# Reviewing an antibody Fv against a poly-beta-hydroxybutyrate-responsive repressor

A tyrosine on an arginine-studded helix marks the middle of this site on the poly-beta-hydroxybutyrate-responsive repressor from Rubrobacteraceae. All structures and binding effects described here are computed predictions, not experimental results.

Target sequence: MPPKVEARPKNWLEAVVLASLREQESYGYELMRRLTRFGAEATNPGTLYRTLRRMEREGWCTSEWETSKGGPARRRYSLTAAGEAYLDLWIAALEDYQRHVDALFNLYAGERS

Starting Fv: VH: QVQLQESGPGLVKPSETLSLTCTVSGGSIISSDSAQTWIRQSPGKGLEWIGHIDYSGITYYNPSLKSRLTISIDTSKTQFSLKLSSVTAADTAIYYCVREDFLLGADIWGQGTMVTVSS VL: DIQMTQSPSSLSASVGDRVTITCQASQDVDQWLNWYQQKPGKAPKLLIYDANILQTGVPSRFSGSGSGTDFTFTISSLQPEDIATYFCQHVYSLPYAFGGGTKVEIK

The two are predicted to dock like this:
């Protein structure tokens, strides 16, 4: 069997969560749904919630517990100002990474000489 | 305050389907921070995580049981269920329903119900 | 899938003794490991989560340590009510898995 190659940045789930919360405040189930769009591990809720816990501990997001009569209890997550600043750092790093990926593709295609 | 109670037949014949229900009292089983989980315990295999269903209906089944396993939830009745088809003596165990907090782990357990698979 | 190997499978100790139980994971599980106590005839009870954090209401004589693949559970001074079987469980990735258990008895 050929070896599997994984070509995504370390801590990719963190970046996806930050970006998703900037787009809109979310409940955990909505975040899990979005993970598949970005190639994250959406089927492991433990990984998502441990990431959210770490981000909350670091001050990058906050959460509020919602309850309603007869309905499910839900935790709503939202991005903080510190989280937005950290997302900006992530975006800058990803843009730099994209330039390196583009250079690799150009080498492969023979465009660089 | 939340309590879980397993119910279902204690004796199941080989090749038939084991069917259990977990009834939740003292609160709601639905939370974005937890999953409704089944765990069993047998002398031969000890504690075995069977699978769970989260509040949005997404399931994960232990690969060892996946082909025979269905977990479902009825939020209007505060219940979730386990069905395990084609049982053998190896499925004889105490079955627990559990609330599994995604951060803390299995923090609320039912009392357990003994299921014996025998002719 | 990640396997948990727990040792010893049983032990006997005197009241007041320090008791140590170990778990080894087949892969790195970070610190996402729980410890449970099961008294005879009862369901397991969560004692420790995140390797070293005591659940509310758990006596301070219980402690846990470790990360990665090697974890330790300690009872600093064994009491008669601590007669039970103790289990570790990783909660790093699905499916979760338990160790084989350690039966603790009083001499």
């Amino acid at each position: 069997m050929p070896p599997k190659v994984e070509a995504r940045p370390k801590n990719w789930l963190e970046a996806v969560v930050l970006a998703s919360l900037r787009e809109q405040e979310s409940y955990g189930y909505e975040l899990m749904r979005r993970l598949t769009r970005f190639g994250a591990e959406a089927t492991n809720p433990g990984t998502l919630y441990r990431t959210l816990r770490r981000m909350e501990r670091e001050g990058w997001c906050t959460s509020e517990w919602e309850t309603s009569k007869g309905g499910p209890a839900r935790r709503r997550y939202s991005l903080t100002a510190a989280g937005e600043a950290y997302l900006d750092l992530w975006i800058a790093a990803l843009e730099d990474y994209q330039r390196h990926v583009d250079a690799l593709f150009n080498l492969y295609a023979g465009e660089r000489s | 305050q939340v309590q879980l109670q397993e119910s279902g037949p204690g004796l199941v014949k080989p090749s038939e389907t084991l069917s259990l229900t977990c009834t939740v009292s003292g609160g709601s089983i639905i939370s974005s921070d937890s999953a409704q989980t089944w765990i069993r315990q047998s002398p031969g295999k000890g504690l075995e995580w069977i699978g769970h269903i989260d509040y949005s209906g997404i399931t994960y089944y232990n690969p060892s049981l996946k082909s025979r396993l269905t977990i479902s939830i009825d939020t209007s009745k505060t219940q979730f269920s386990l069905k395990l088809s084609s049982v053998t003596a190896a499925d004889t165990a105490i079955y627990y329903c559990v609330r599994e907090d995604f951060l803390l782990g299995a923090d609320i357990w039912g009392q357990g119900t003994m299921v014996t698979v025998s002719s | 899938d990640i396997q948990m190997t727990q040792s010893p499978s049983s032990l006997s100790a005197s009241v007041g003794d320090r008791v140590t139980i170990t778990c080894q994971a087949s892969q790195d599980v970070d610190q996402w490991l729980n410890w449970y106590q099961q008294k005879p005839g009862k369901a397991p009870k969560l004692l420790i989560y995140d390797a070293n954090i005591l659940q509310t209401g758990v006596p301070s004589r219980f402690s846990g340590s470790g990360s990665g693949t090697d974890f330790t559970f300690t009872i600093s001074s064994l009491q008669p009510e601590d007669i039970a079987t103790y289990f570790c469980q990783h909660v790093y990735s699905l499916p979760y898995a338990f160790g084989g258990g350690t039966k603790v008895e009083i001499k």

HC and LC denote the binder's heavy and light chains, each numbered sequentially; residues without a chain label belong to the target. The central tyrosine is Tyr49, and its helix carries Arg50, Arg53, Arg54 and Arg57. Nearby lie Tyr29, Trp65 and a loop running through Pro72, Ala73 and Arg74 toward Arg75.

## HC p.Ser32Glu/p.Leu103Ala and LC p.Ile53Tyr

Bearing these three substitutions, the binder is predicted to bind far more strongly than the starting design. In CDR-H1, HC Glu32 keeps the serine's backbone hydrogen bonds to Tyr49 and Ala73 and adds packing on Arg74. In CDR-H3, HC Ala103 still touches Tyr49 and Arg53 despite its smaller size. In CDR-L2, LC Tyr53 lies against Arg57, where isoleucine had no steady contact.

Salt bridges also appear from LC Asp30 to Arg54 and from LC Asp50 to Arg57. No single mutation can take the credit, and all three carry forward as the current lead.

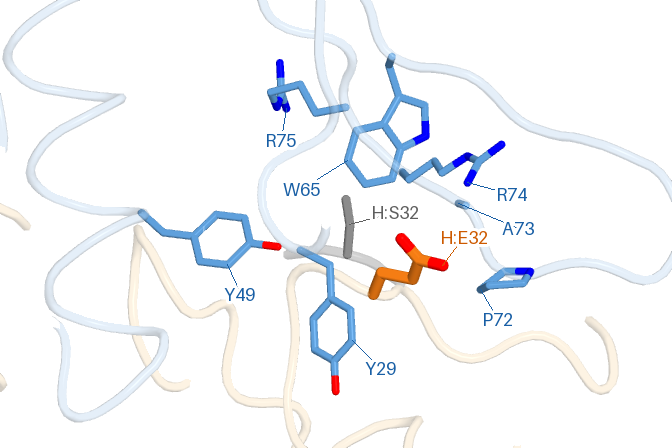
HC p.Ser32Glu near Tyr49, Ala73 and Arg74, with the old side chain in gray, the new one in orange and target residues in blue. Each close-up shows one of several predicted models, with close polar atoms joined by dashes; the text goes by what most predictions agree on, which may be fewer bonds.

## HC p.Ile30Leu/p.Ser56Asn/p.Ile58Tyr

Checked in silico, this candidate looks like a wash. HC Leu30 gains a backbone hydrogen bond with Ala73, but in CDR-H2, HC Asn56 loses the serine's hydrogen bond to Tyr29, and HC Tyr58 gives up a faint contact with that ring. Gains and losses may cancel, and the current lead stays.

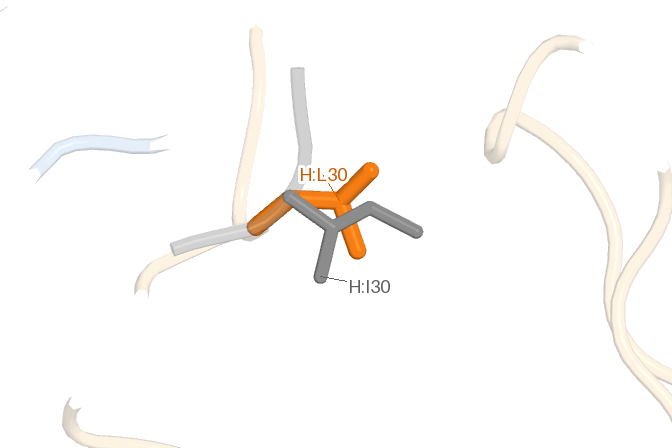
HC p.Ile30Leu, with no target residue near enough to be drawn.

## HC p.Phe102Ile and LC p.Asp50Ala/p.Tyr53Trp

The predicted outcome of these mutations is a greatly destabilized complex. In the current lead, HC Phe102 of CDR-H3 rests on Pro45, Gly46 and Tyr49, while LC Asp50 and LC Tyr53 hold Arg57. The candidate has no reliable pose, so its contacts cannot be read. Removing a ring and a salt bridge together may be too much, and it is set aside.

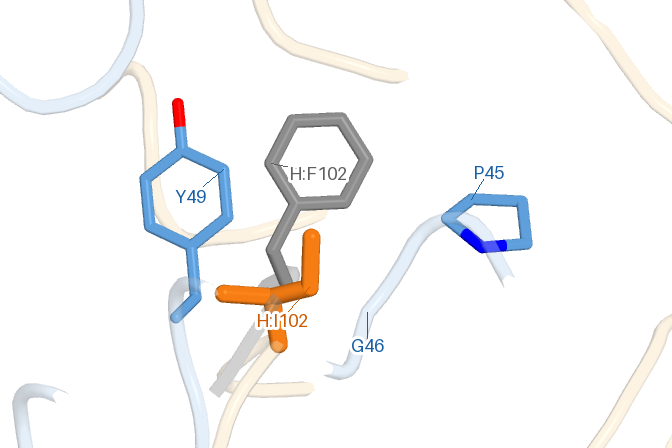
HC p.Phe102Ile beside Pro45, Gly46 and Tyr49.

## HC p.Phe102Trp

If this mutation is made, binding is likely to be better. Tryptophan keeps the packing on Pro45, Gly46 and Tyr49 and the backbone hydrogen bond to Arg50. Because glycine has no side chain, the helix offers a shallow surface here, which the broader ring probably covers more fully. This becomes the current lead.

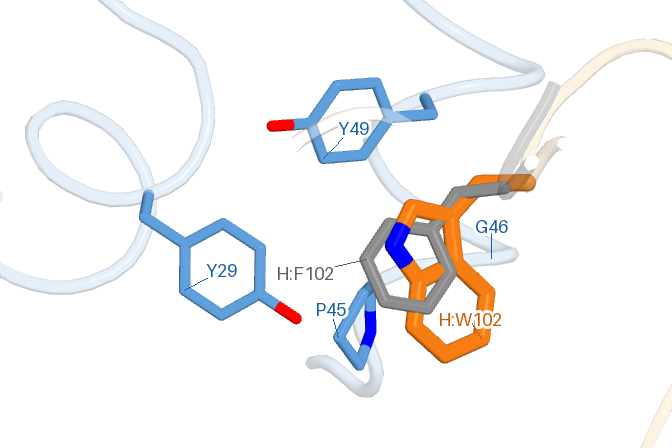
HC p.Phe102Trp with Tyr29, Pro45, Gly46 and Tyr49.

## HC p.Ala103Asp

Aspartate replaces alanine, and the predicted result is a steep decline in binding. It forms a salt bridge with Arg53 but loses the packing on Tyr49, while CDR-H1 loses contacts with Pro72, Ala73 and Arg74. A carboxylate seems poorly suited to this close approach to the helix, even with an arginine to pair with. The alanine stays.

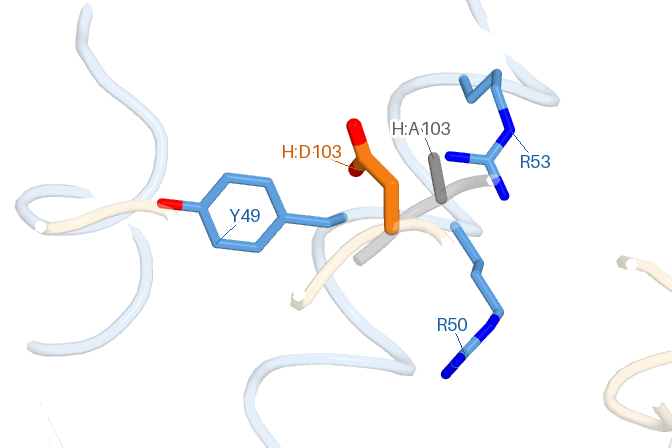
HC p.Ala103Asp next to Tyr49, Arg50 and Arg53.

## HC p.Asp54Asn/p.Tyr55Lys/p.Trp102Phe

With these substitutions, the binder is expected to bind far less strongly. In the current lead, HC Asp54 hydrogen-bonds to Tyr29 and HC Tyr55 packs on Tyr29 and Pro72; the candidate yields no dependable pose. Phenylalanine at HC 102 supported the earlier interface, so suspicion falls on the CDR-H2 pair, which adds positive charge facing a basic target. None is kept.

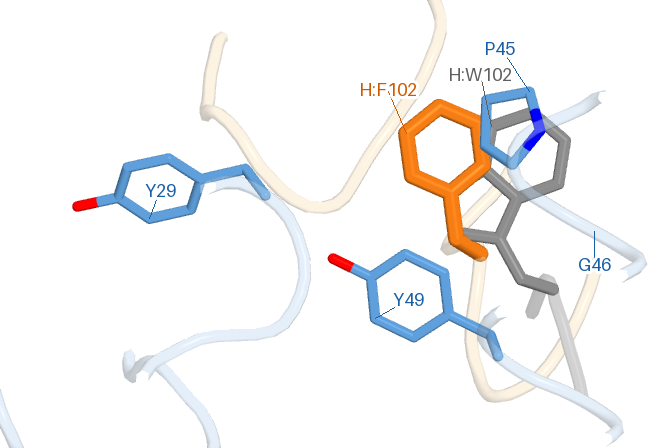
HC p.Trp102Phe with Tyr29, Pro45, Gly46 and Tyr49.

## HC p.Ala103Trp

Modelled in silico, this looks like a downgrade. Tryptophan keeps Arg53 and reaches Arg75 and Tyr77, but leaves Tyr49, and HC Tyr55 comes off Tyr29. Both aspartate and tryptophan forfeit the Tyr49 contact that alanine and leucine make, suggesting that it matters more than new partners. The mutation is dropped.

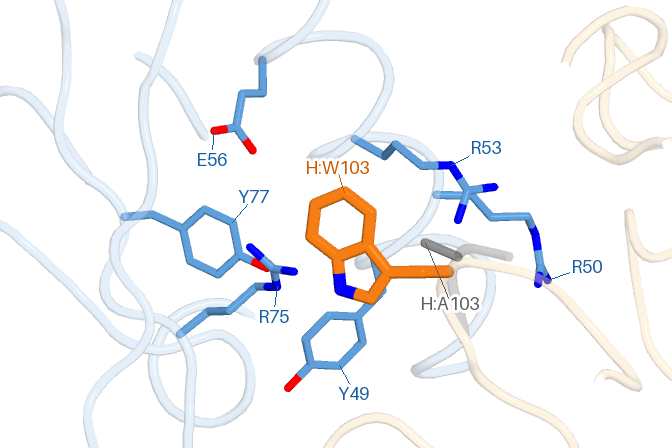
HC p.Ala103Trp among Tyr49, Arg53, Arg75 and Tyr77.

## LC p.Leu94Phe

This mutation leaves the computed stability of the complex about unchanged. Either side chain at this CDR-L3 position packs on Asn44, a polar loop residue that probably offers a larger hydrophobe little extra to bury. Leucine is retained.

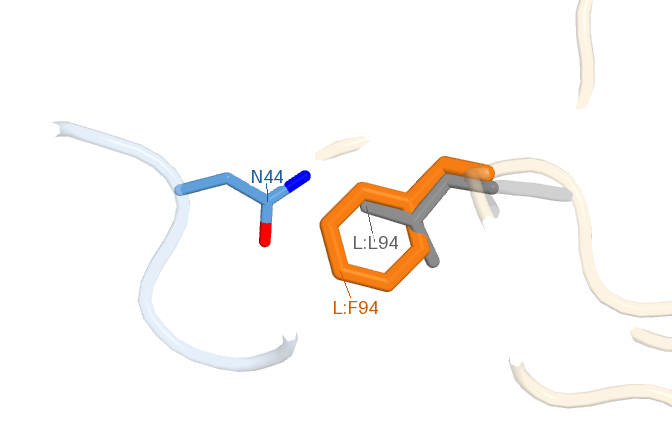
LC p.Leu94Phe beside Asn44.

## LC p.Tyr53Phe

If the tyrosine becomes phenylalanine, binding is likely to be comparable. Both rings pack on Arg57, as aromatic faces often do on arginine, so the hydroxyl appears dispensable. The current lead keeps its tyrosine.

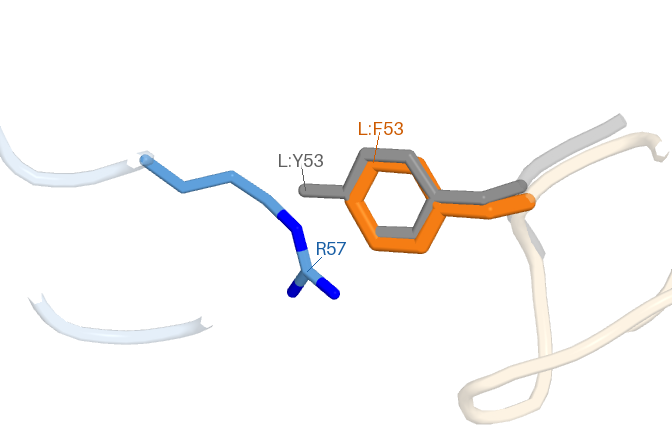
LC p.Tyr53Phe against Arg57.

## HC p.Tyr55Asp

Aspartate goes into CDR-H2, and the modelled outcome is a sharp decline. The tyrosine packed on Tyr29 and Pro72, whereas aspartate finds no steady partner, and CDR-H1 again loses contacts with Pro72, Ala73 and Arg74. The ring may help seat both binder loops, a job a short acid cannot do. The candidate is discarded.

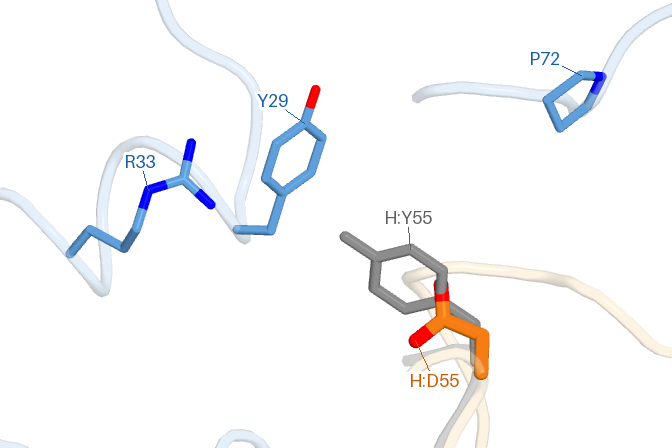
HC p.Tyr55Asp near Tyr29, Arg33 and Pro72.

## LC p.Val91Glu

Bearing this CDR-L3 substitution, the binder is predicted to bind less strongly. The backbone hydrogen bond to Arg50 survives, and a salt bridge replaces the valine's packing on that residue. The ion pair may not repay the cost of stripping water from the glutamate, so valine stays.

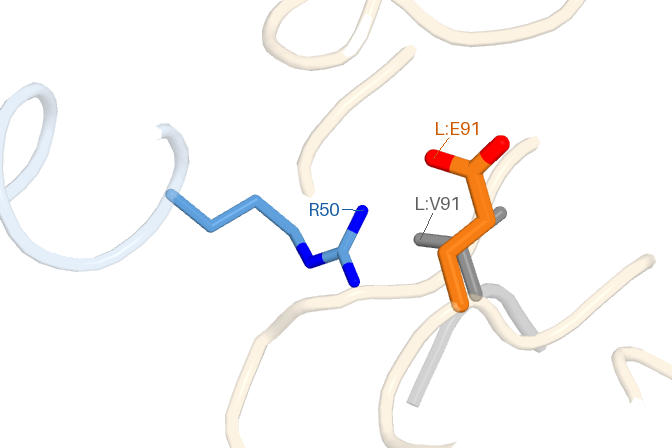
LC p.Val91Glu beside Arg50.

## LC p.Tyr96Glu

Checked computationally, this second CDR-L3 acid looks like a step down. The tyrosine hydrogen-bonded to Arg50, while glutamate makes no lasting target contact, perhaps because it lacks the ring's reach and rigidity. New packing of HC Ser31 on Ala73 and HC Asp33 on Arg75 does not compensate, and the current lead stands.

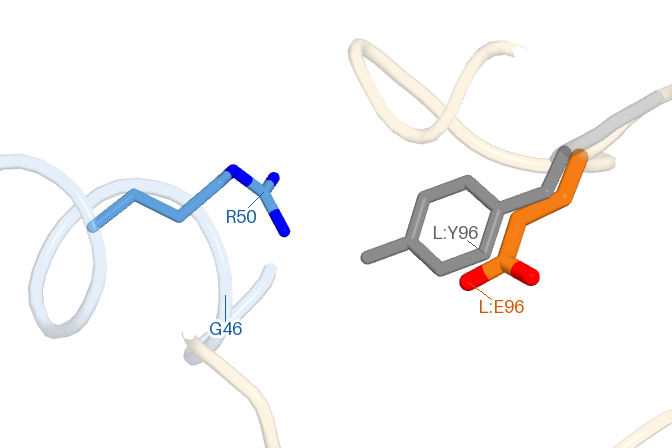
LC p.Tyr96Glu near Gly46 and Arg50.

## HC p.Glu32Arg

The expected outcome of this charge reversal is a destabilized complex. Arginine keeps only the packing on Tyr29, losing Pro72, Arg74 and the backbone hydrogen bonds to Tyr49 and Ala73. HC Asp33 gains a hydrogen bond to Tyr49 but loses its Arg75 salt bridge, and HC Ile30 and HC Asp54 lose contacts too. Repulsion from Arg74 plausibly displaces the loop. Glutamate is retained.

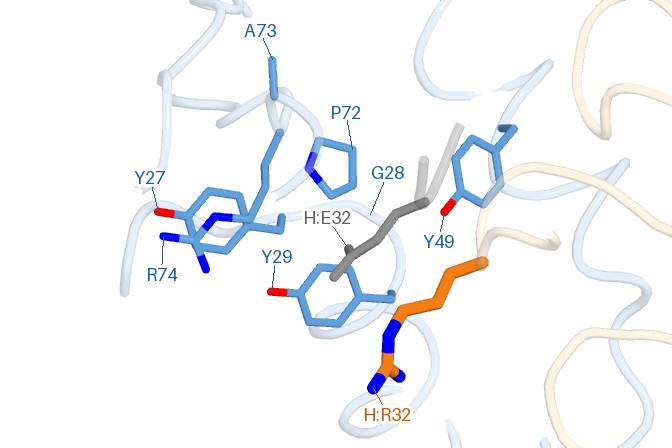
HC p.Glu32Arg with Tyr29, Tyr49, Pro72, Ala73 and Arg74.

## HC p.Tyr55Asn and LC p.Asp50Glu/p.Leu94Ile

If these mutations are made, binding is likely to be poorer. HC Asn55 keeps Tyr29 but loses Pro72. LC Glu50 pairs only with Arg57, where aspartate also reached Arg53, and LC Ile94 only grazes Asn44. HC Tyr60 gains packing on Pro45, but the set is not adopted, and the blame cannot be apportioned.

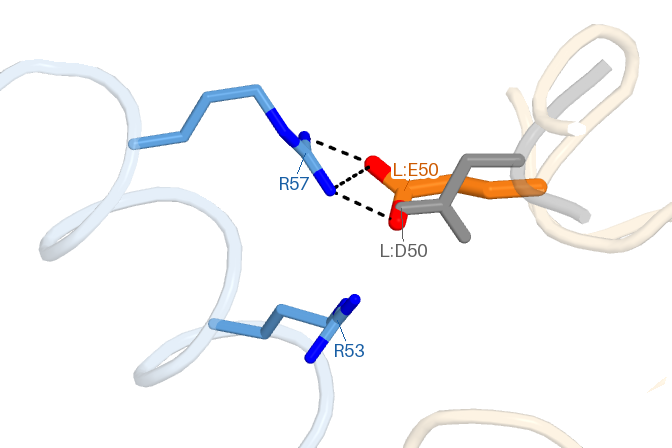
LC p.Asp50Glu with Arg53 and Arg57.

## LC p.Trp32Asp

Aspartate replaces a CDR-L1 tryptophan, with essentially no predicted change in binding. The ring packed on Arg50 and Arg54; the acid touches only Arg50 but forms a salt bridge with it. HC Ala103 gains packing on Arg50 while LC Tyr96 loses its hydrogen bond there. The trade appears even, and tryptophan stays.

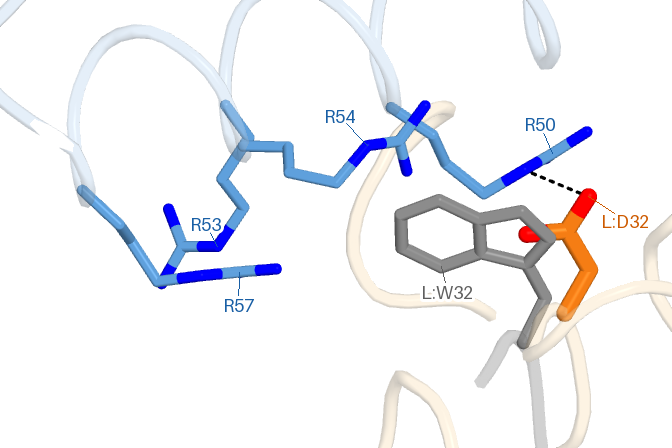
LC p.Trp32Asp facing Arg50, Arg53, Arg54 and Arg57.

## HC p.Ile30Val

With this substitution, the binder's predicted strength is about the same. Valine packs on Pro72 as isoleucine does, so the extra carbon seems to contribute little. The current lead is unchanged.

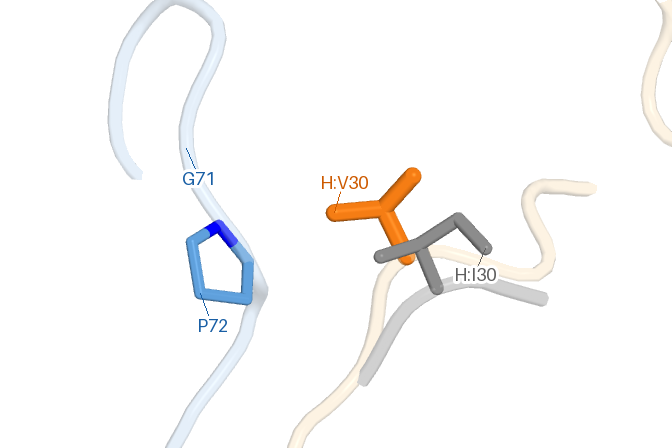
HC p.Ile30Val beside Gly71 and Pro72.

## HC p.Tyr55Arg and LC p.Tyr49Val/p.Val91Ile

In silico, this combination looks like a downgrade. HC Arg55 touches Tyr29 but not Pro72. In the framework, LC Val49 merely brushes Arg53 and Arg57, where tyrosine packed on Arg53, while LC Ile91 preserves the Arg50 contacts. Hydrogen bonds from HC Glu32 to Ala73, HC Asp54 to Tyr29 and LC Tyr96 to Arg50 disappear. The two lost rings are likely causes, though neither is isolated here, and the candidate is set aside.

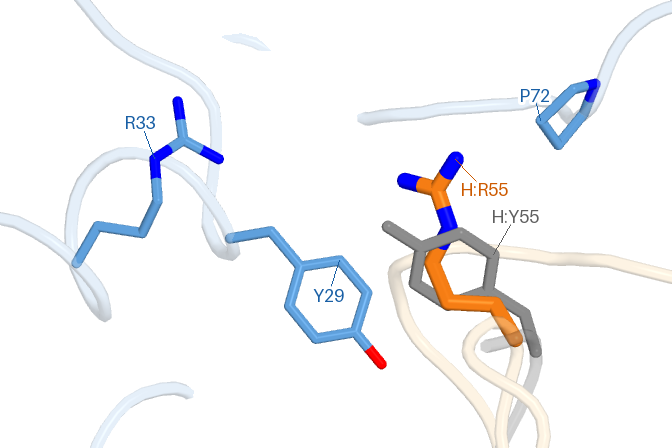
HC p.Tyr55Arg near Tyr29, Arg33 and Pro72.

## HC p.Asp33Glu

This CDR-H1 mutation is predicted to stabilize the complex. Aspartate packed on Tyr49 and Trp65 and formed a salt bridge with Arg75. Glutamate keeps that packing, extends it to Arg74 and Arg75, and replaces the salt bridge with a hydrogen bond to the Arg75 backbone. The extra methylene probably allows a closer fit along the strand. This becomes the current lead.

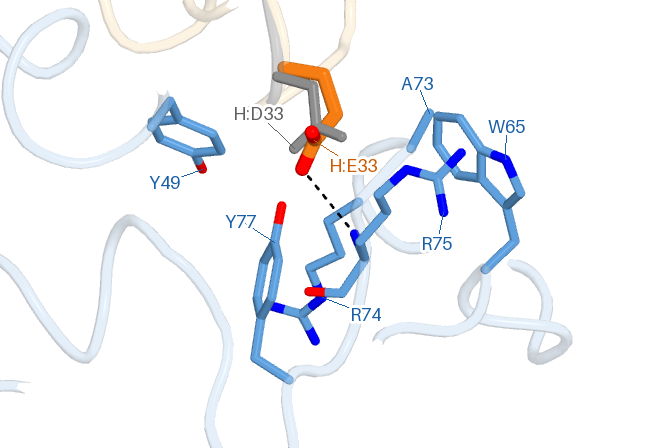
HC p.Asp33Glu among Tyr49, Trp65, Arg74 and Arg75.

## The resulting design

The best design carries HC p.Ser32Glu/p.Asp33Glu/p.Phe102Trp/p.Leu103Ala and LC p.Ile53Tyr. It is predicted to bind far better than the start, with moderate confidence in the modelled interface.

Final Fv: VH: QVQLQESGPGLVKPSETLSLTCTVSGGSIISEESAQTWIRQSPGKGLEWIGHIDYSGITYYNPSLKSRLTISIDTSKTQFSLKLSSVTAADTAIYYCVREDWALGADIWGQGTMVTVSS VL: DIQMTQSPSSLSASVGDRVTITCQASQDVDQWLNWYQQKPGKAPKLLIYDANYLQTGVPSRFSGSGSGTDFTFTISSLQPEDIATYFCQHVYSLPYAFGGGTKVEIK

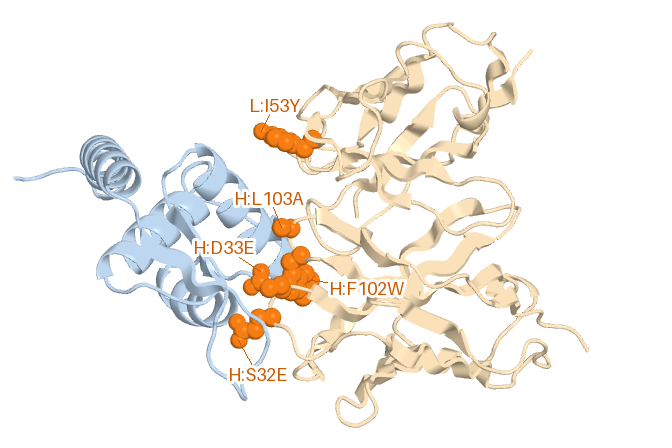
The final complex, with the target in pale blue, the binder in pale orange and side chains that differ from the start as orange spheres.

## What the target asks of a binder

The predictions favor a broad aromatic at HC 102 over Pro45, Gly46 and Tyr49, next to a compact nonpolar residue at HC 103. They favor glutamates at HC 32 and HC 33 along Arg74 and Arg75, and tyrosine at HC 55 by Pro72, since every candidate replacing it fares worse.

On the arginine-rich helix, the favored arrangement has tyrosine or phenylalanine at LC 53, aspartate at LC 50, and LC Val91 and LC Tyr96 around Arg50. HC 30, LC 32 and LC 94 show some tolerance.

The models disfavor positive charge at HC 32, tryptophan at HC 103, and acids at HC 55, HC 103, LC 91 or LC 96. Basic as this site is, a new salt bridge that displaces existing packing is not enough by itself to improve predicted binding.